The target is a pyridoxamine 5'-phosphate oxidase N-terminal domain-containing protein from Candidatus Wolfebacteria.

Target sequence: MNLTEKQKELLNRRKVVALATASKDADPQVTFVEINLVEDDDLVFTDNQMTTARNNILENGKVVLMAFEQDYGYCLKLFGTAQYHTGGERFEYVKHLADNEGFSPRAAVVITIEHVIEFS

Starting nanobody, numbered sequentially along the chain: QVQLVESGGGLVQPGGSLRLSCVDSRSSSGLNYRNWYRQAPGKERELVAALKVSGETAYADSVKGRFTISRDNAKNTVYLQMRDLKPEDTAVYYCNLREVNSGPSGPWGQGTQVTVSS

The predicted pose of the binder on its target:
């Protein structure tokens, strides 16, 4: 599913978003992630030191992301499937980001967007 | 404009401890990166510690296990707790604040001097 230009604009501006994951036993987890790349139909962020969220993604991949304007006048919920890349083009991209200076990235997490809910 | 004020440096004997502070006077920095850099005379500025919004941290190999970066968002303050200080830690220490996916931002502040000497 392709993101609209308005949706991409918010994500490129509000780069830090909430990531929800769950175990197969429905134990929920929420954490903040920093979006490194916004494409038409996917998002990329880096796993440096994730724990529970990483385990959940490897187990079932189901995720929800939430981003919003600082005044809450425009909000997005993004439903998708996470893929955990320990090699390839997306992993090489995150390894060389200035934001990852000093870190040892374990993977690029690629979220394929399946469904979007907008609030305004 | 970002305004960062470093403090807490000083003269300390080898094996000693210091805690550096960096205050962002703009109060809008809760979603920004916090980093500590240092620069010794005649050397390039180097990354010492980094703290992502996610809570993930990174440290230079030379300081791992001795230094801890932390933050107090209520005070818009980032800290560098330095333990077991060594002469090679002598440098001016700078904090740096930047938006996610932005390059390092300037201007750099004056920094705070740390001198480890017997």
């Amino acid at each position: 599913m392709n993101l609209t230009e308005k949706q991409k604009e918010l994500l490129n501006r509000r780069k830090v978003v909430a990531l929800a994951t769950a175990s197969k036993d429905a134990d929920p987890q929420v954490t903040f992630v920093e979006i490194n790349l916004v494409e038409d139909d996917d998002l990329v962020f880096t796993d440096n030191q994730m724990t529970t969220a990483r385990n959940n993604i490897l187990e079932n991949g189901k995720v929800v992301l939430m981003a919003f304007e600082q005044d809450y006048g425009y909000c997005l919920k993004l439903f998708g499937t996470a893929q955990y890349h320990t090699g390839g083009e997306r992993f090489e991209y995150v390894k060389h980001l200035a934001d990852n200076e000093g870190f040892s990235p374990r993977a690029a997490v690629v979220i394929t967007i399946e469904h979007v809910i907008e609030f305004s | 404009q970002v305004q960062l004020v470093e403090s807490g440096g000083g003269l300390v004997q080898p094996g000693g401890s210091l805690r550096l502070s960096c205050v962002d006077s703009r109060s809008s920095s809760g979603l920004n990166y916090r980093n500590w850099y240092r620069q010794a005379p005649g050397k390039e500025r180097e990354l010492v510690a980094a703290l992502k919004v996610s809570g993930e941290t990174a440290y230079a190999d030379s300081v791992k296990g001795r230094f801890t970066i932390s933050r107090d968002n209520a005070k818009n303050t980032v800290y560098l707790q330095m333990r077991d200080l060594k002469p090679e830690d002598t440098a001016v220490y700078y904090c740096n604040l930047r938006e996610v996916n932005s390059g390092p931002s300037g201007p750099w502040g004056q920094g705070t001097q740390v001198t480890v000497s017997s």

All structures and outcomes here come from computation, not experimental measurement.

## Design 1: K52R and N101G

The binder's K52, in CDR2, forms a salt bridge with target E34, hydrogen-bonds to D99 and N100, and packs against E34 and F103. N101, in CDR3, contacts target K15, I35, N36 and D99. Swapping both is predicted to impair binding, so the start remains the working design.

Arginine keeps lysine's polar contacts, but glycine retains only a backbone bond to D99. Nearby hydrogen bonds to target E34, N48 and K15 also disappear, suggesting a loosened interface.

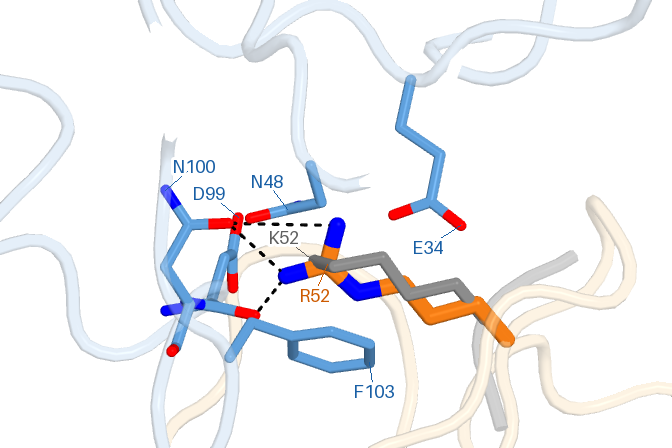
K52R beside target E34, D99, N100 and F103, with the old side chain gray, the new one orange and target residues blue. The close-ups each come from a single predicted structure, whose polar contacts are dashed; a bond that most other predictions lack is treated as absent in the text.

## Design 2: S54L and V100I

S54 in CDR2 only grazes target F32 and E34, while V100 in CDR3 packs against K15 and E34. The swaps bring a predicted gain, and this becomes the working design.

L54 lies against target V16, F32, V33 and E34, a largely hydrophobic strand surface that plausibly suits leucine better than small, polar serine. I100 keeps valine's contacts, and binder Y33 shifts its hydrogen bond from target D99 to E34.

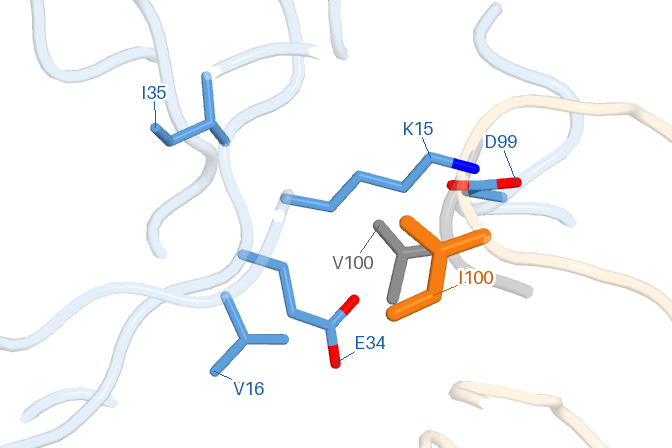
V100I near target K15, V16 and E34.

## Design 3: L54I and N101G

L54 covers that strand patch, and binder N101 now hydrogen-bonds to target I35 and D99. The pair is computed to be favorable and is carried forward.

Isoleucine touches the same residues as leucine, while glycine keeps only the D99 backbone bond. The contacts do not explain the gain. N101G also appeared in design 1, so its companion swap or its surroundings evidently matter.

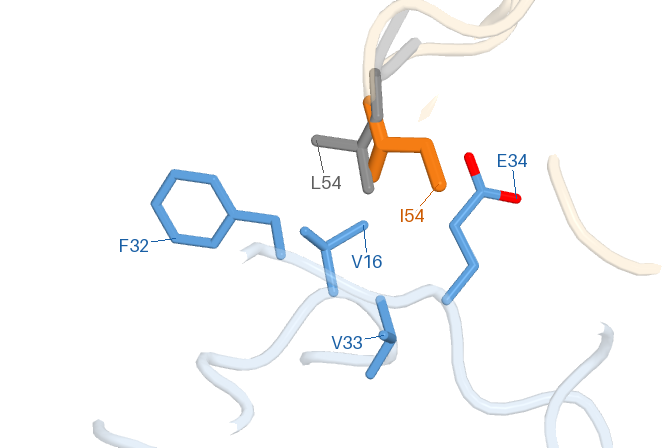
L54I against target V16, F32, V33 and E34.

## Design 4: Y33K

Y33, in CDR1, hydrogen-bonds to target E34. Lysine here is predicted to improve binding and joins the working design.

K33 packs against target D99 and hydrogen-bonds to the backbones of D99 and E101, although binder I54 loses touch with E34. A flexible, positive side chain probably suits the backbone oxygens and acidic surroundings at this helix end.

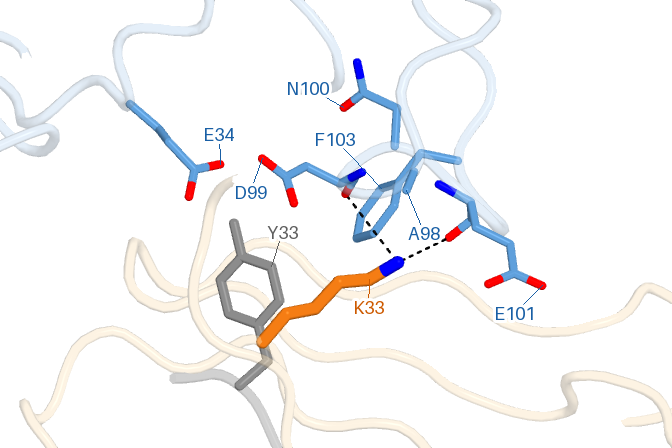
Y33K among target E34, D99, N100 and E101.

## Design 5: I100L

The binder's I100 rests against target K15 and E34. With leucine, predicted binding is essentially unchanged, and isoleucine stays.

L100 packs against the same partners, so either shape seems to fit. Added contacts between CDR2 and target E34 bring no clear benefit.

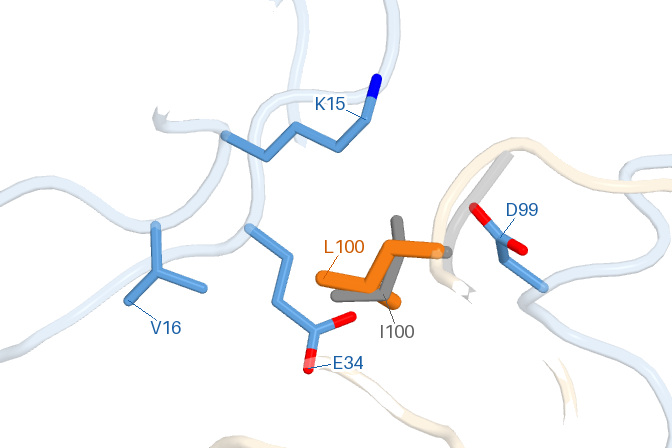
I100L beside target K15 and E34.

## Design 6: K52I and R98Y

K52 bonds to target E34, D99 and N100, whereas R98 in CDR3 just brushes A98. A large predicted loss follows, and both swaps are dropped.

The model cannot place this binder reliably, so its new contacts are unknown. Isoleucine can form neither lysine's salt bridge nor its side-chain hydrogen bonds, a likely cause, though R98Y may contribute.

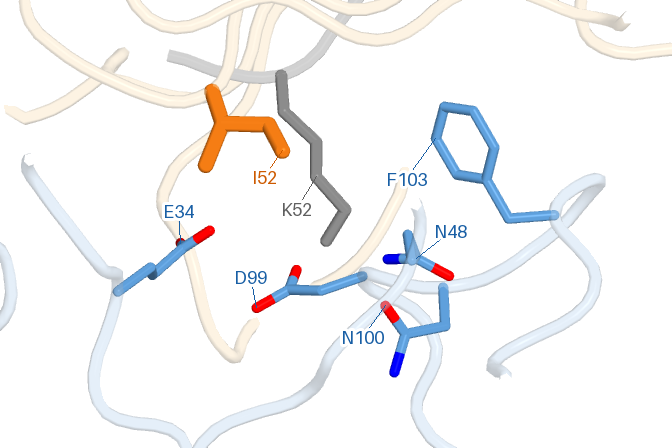
K52I with target E34, D99, N100 and F103.

## Design 7: L31Y and E56N

L31 in CDR1 packs against target V16. E56 in CDR2 hydrogen-bonds to N48 and lies against Q49 and F103. This combination is computed to be strongly unfavorable and is set aside.

Y31 finds no stable contact, and N56 keeps the packing but bonds to Q49 instead of N48. A poorly fitting ring, the shorter reach at 56, or both could be responsible.

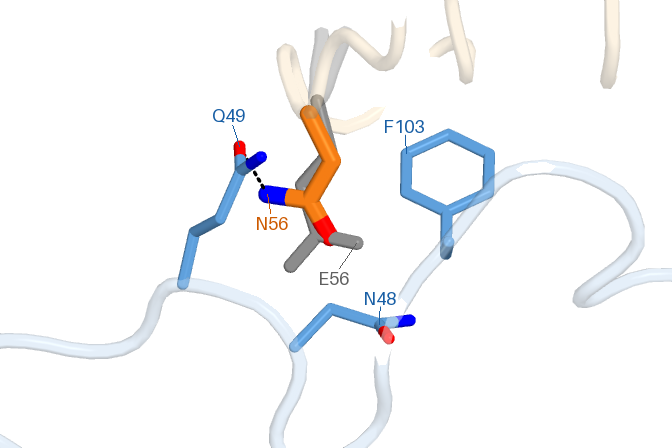
E56N near target N48, Q49 and F103.

## Design 8: T57D and S102Q

T57 in CDR2 bonds through its backbone to target Q49, and S102 in CDR3 skims A98 and D99. These swaps are predicted to impair binding severely and are not kept.

No dependable binding arrangement emerges. Added negative charge near an acidic surface, or crowding by glutamine, might be involved, but there are no contacts to settle it.

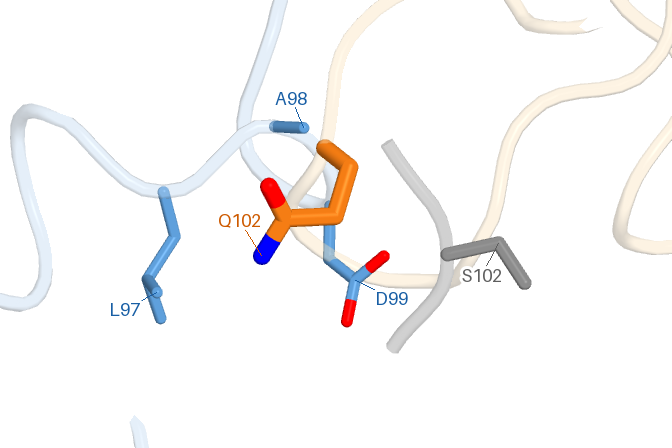
S102Q, overlaid on the earlier design's pose, near target L97, A98 and D99.

## Design 9: A50T and E56D

A50 in CDR2 sits against target F103, which E56 also touches while bonding to N48. The result is a predicted loss, leaving the working design in place.

Both new residues still contact F103, but the N48 bond is gone. Aspartate preserves the charge and may simply be too short, although threonine's extra bulk could also matter.

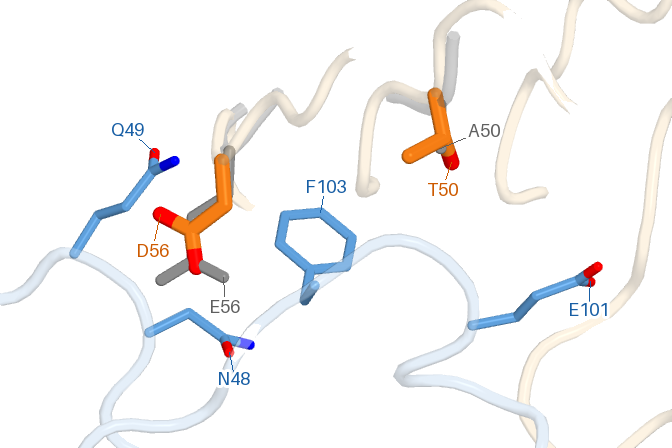
E56D and A50T around target N48, Q49 and F103.

## Design 10: K52S and E56Q

K52 supplies the salt bridge to target E34, and E56 the hydrogen bond to N48. Replacing them is computed to be unfavorable, so both stay.

S52 keeps only its F103 packing. Q56 loses the N48 bond despite matching glutamate's length, and binder K33 loses its bond to target D99. This thinner polar network probably accounts for the outcome.

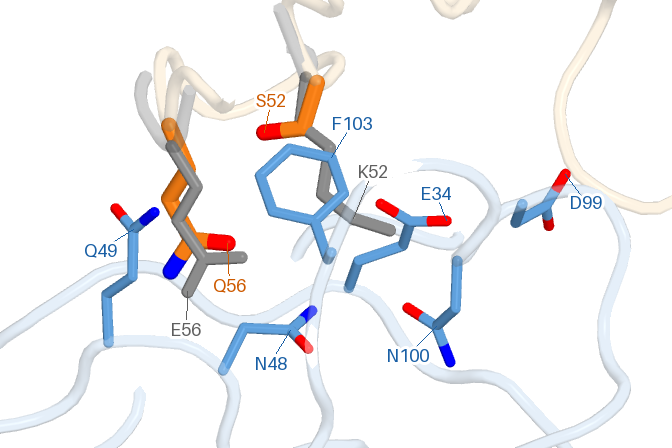
E56Q and K52S with target E34, N48, Q49, D99, N100 and F103.

## Design 11: I100V

I100 spans target K15 and E34. Restoring the original valine is predicted to impair binding, and isoleucine is retained.

V100 reaches only K15. Since leucine does as well as isoleucine, the extra carbon appears useful in this background, probably for covering the nonpolar part of E34.

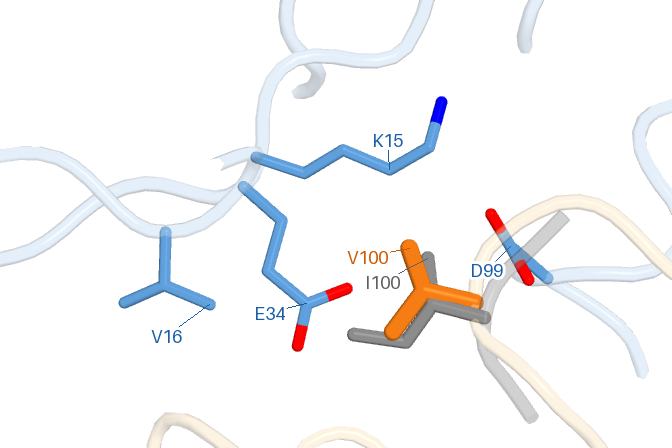
I100V beside target K15 and E34.

## Design 12: L31F

The binder's L31 leans on target V16. Phenylalanine gives a predicted loss and is not adopted.

F31 keeps V16 and adds target R14, while other binder residues gain contacts with E34 and K15. These contacts leave the loss unexplained. Together with design 7, it hints that aromatic rings suit this position poorly.

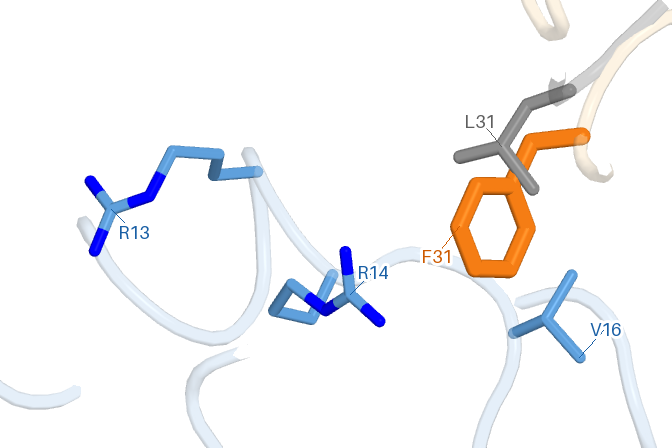
L31F near target R13, R14 and V16.

## Design 13: I54W and E99H

I54 packs against target V16, F32 and V33, while binder E99 in CDR3 hardly meets target D99. The pair is computed to be highly unfavorable and is discarded.

W54 trades V33 for E34, and binder E56 loses N48 and F103. H99 remains peripheral. The bulky ring may displace CDR2, though histidine's share is unknown.

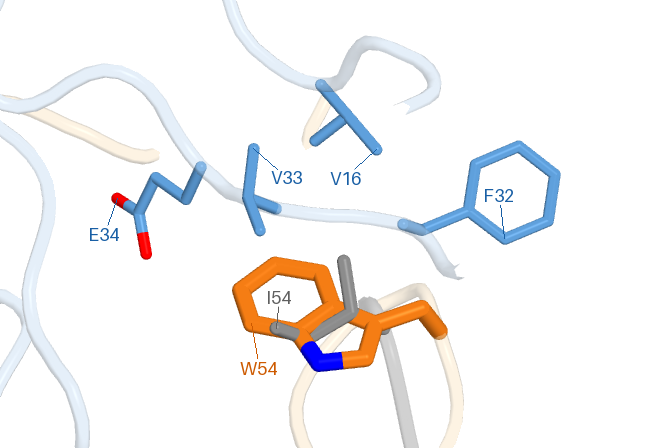
I54W against target V16, F32, V33 and E34.

## Design 14: I54L and T57F

I54 occupies the hydrophobic patch, and T57 makes its backbone bond to target Q49. For these swaps the prediction is a loss, so neither is kept.

Both contacts survive, but binder K52 loses its salt bridge to target E34. Either swap might shift CDR2 enough to break it.

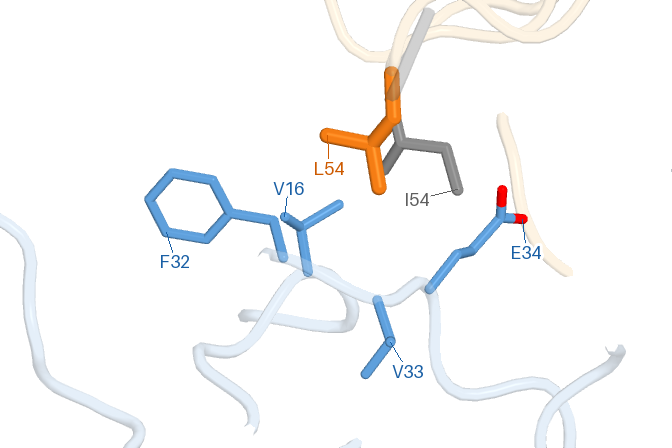
I54L against target V16, F32, V33 and E34.

## Design 15: L31F and G101A

L31 touches target V16, and the backbone of binder G101 bonds to D99. Changing both is predicted to impair binding, and the working design stands.

Neither new residue holds a consistent contact. Binder I100 loses target E34, although binder N32 gains bonds to E34 and D99. Alanine may restrict the loop, but L31F is already unfavorable alone.

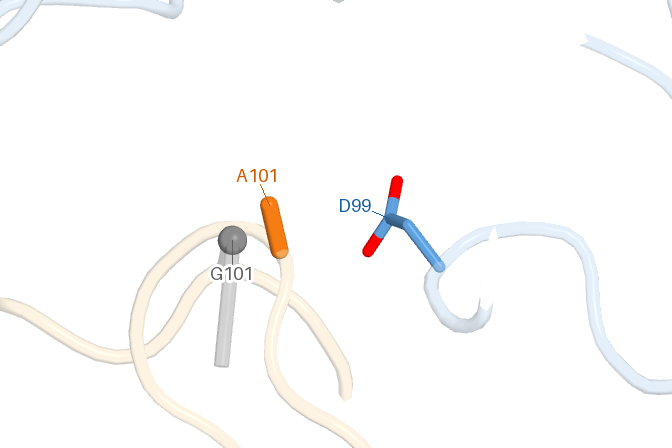
G101A near target D99.

## Design 16: I54A

I54 covers target V16, F32 and V33. Alanine produces a large predicted loss and is not kept.

A54 only grazes F32, and binder K33 loses its bond to target E101. This lone swap suggests that filling the hydrophobic patch matters greatly, perhaps also by steadying contacts elsewhere.

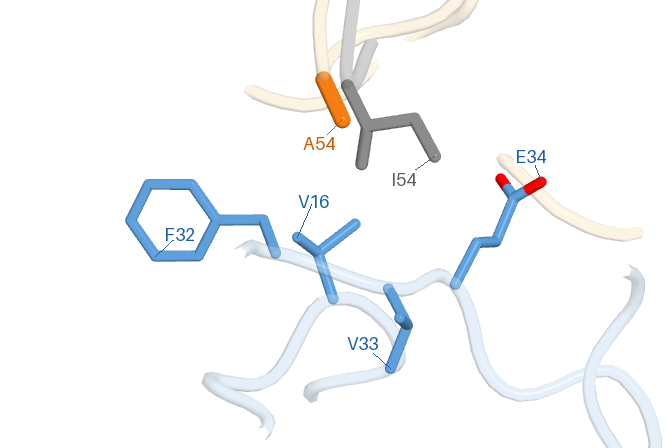
I54A with target V16, F32, V33 and E34.

## What the target wants

Design 4 is the best overall. It carries Y33K, S54I, V100I and N101G, has a confidently modelled interface, and is predicted to bind far better than the start.

Final sequence: QVQLVESGGGLVQPGGSLRLSCVDSRSSSGLNKRNWYRQAPGKERELVAALKVIGETAYADSVKGRFTISRDNAKNTVYLQMRDLKPEDTAVYYCNLREIGSGPSGPWGQGTQVTVSS

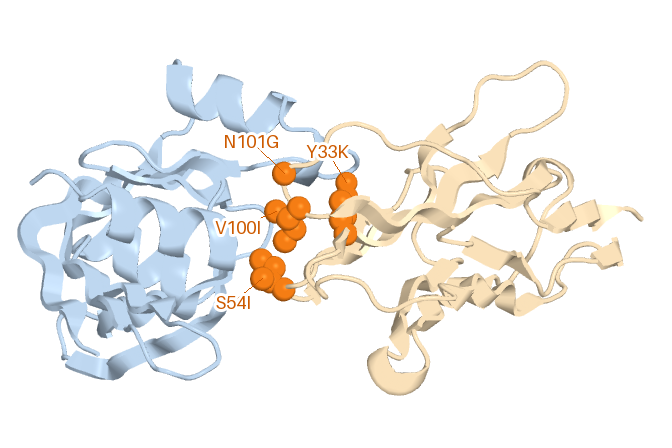
The final complex, with the target pale blue, the binder pale orange and side chains that differ from the start as orange spheres.

The predictions favor medium-sized aliphatic side chains on the target's strands and the adjoining K15: isoleucine at binder position 54 against V16, F32 and V33, leucine at 31 against V16, and isoleucine or leucine at 100 against K15 and E34.

They also favor lysines at binder 33 and 52, facing the acidic region around target E34, D99 and E101. Binder E56, T57 and G101 supply hydrogen bonds to target N48, Q49 and D99, though their replacements are only tried alongside other swaps. Binder A50 and A58 rest on target F103, while framework Y37 and L47 meet E101.

The predictions argue against shrinking 54 or 100 and against an aromatic ring at 31. With less certainty, because the swaps come in pairs, they also discourage tryptophan at 54 and replacing K52, E56 or T57.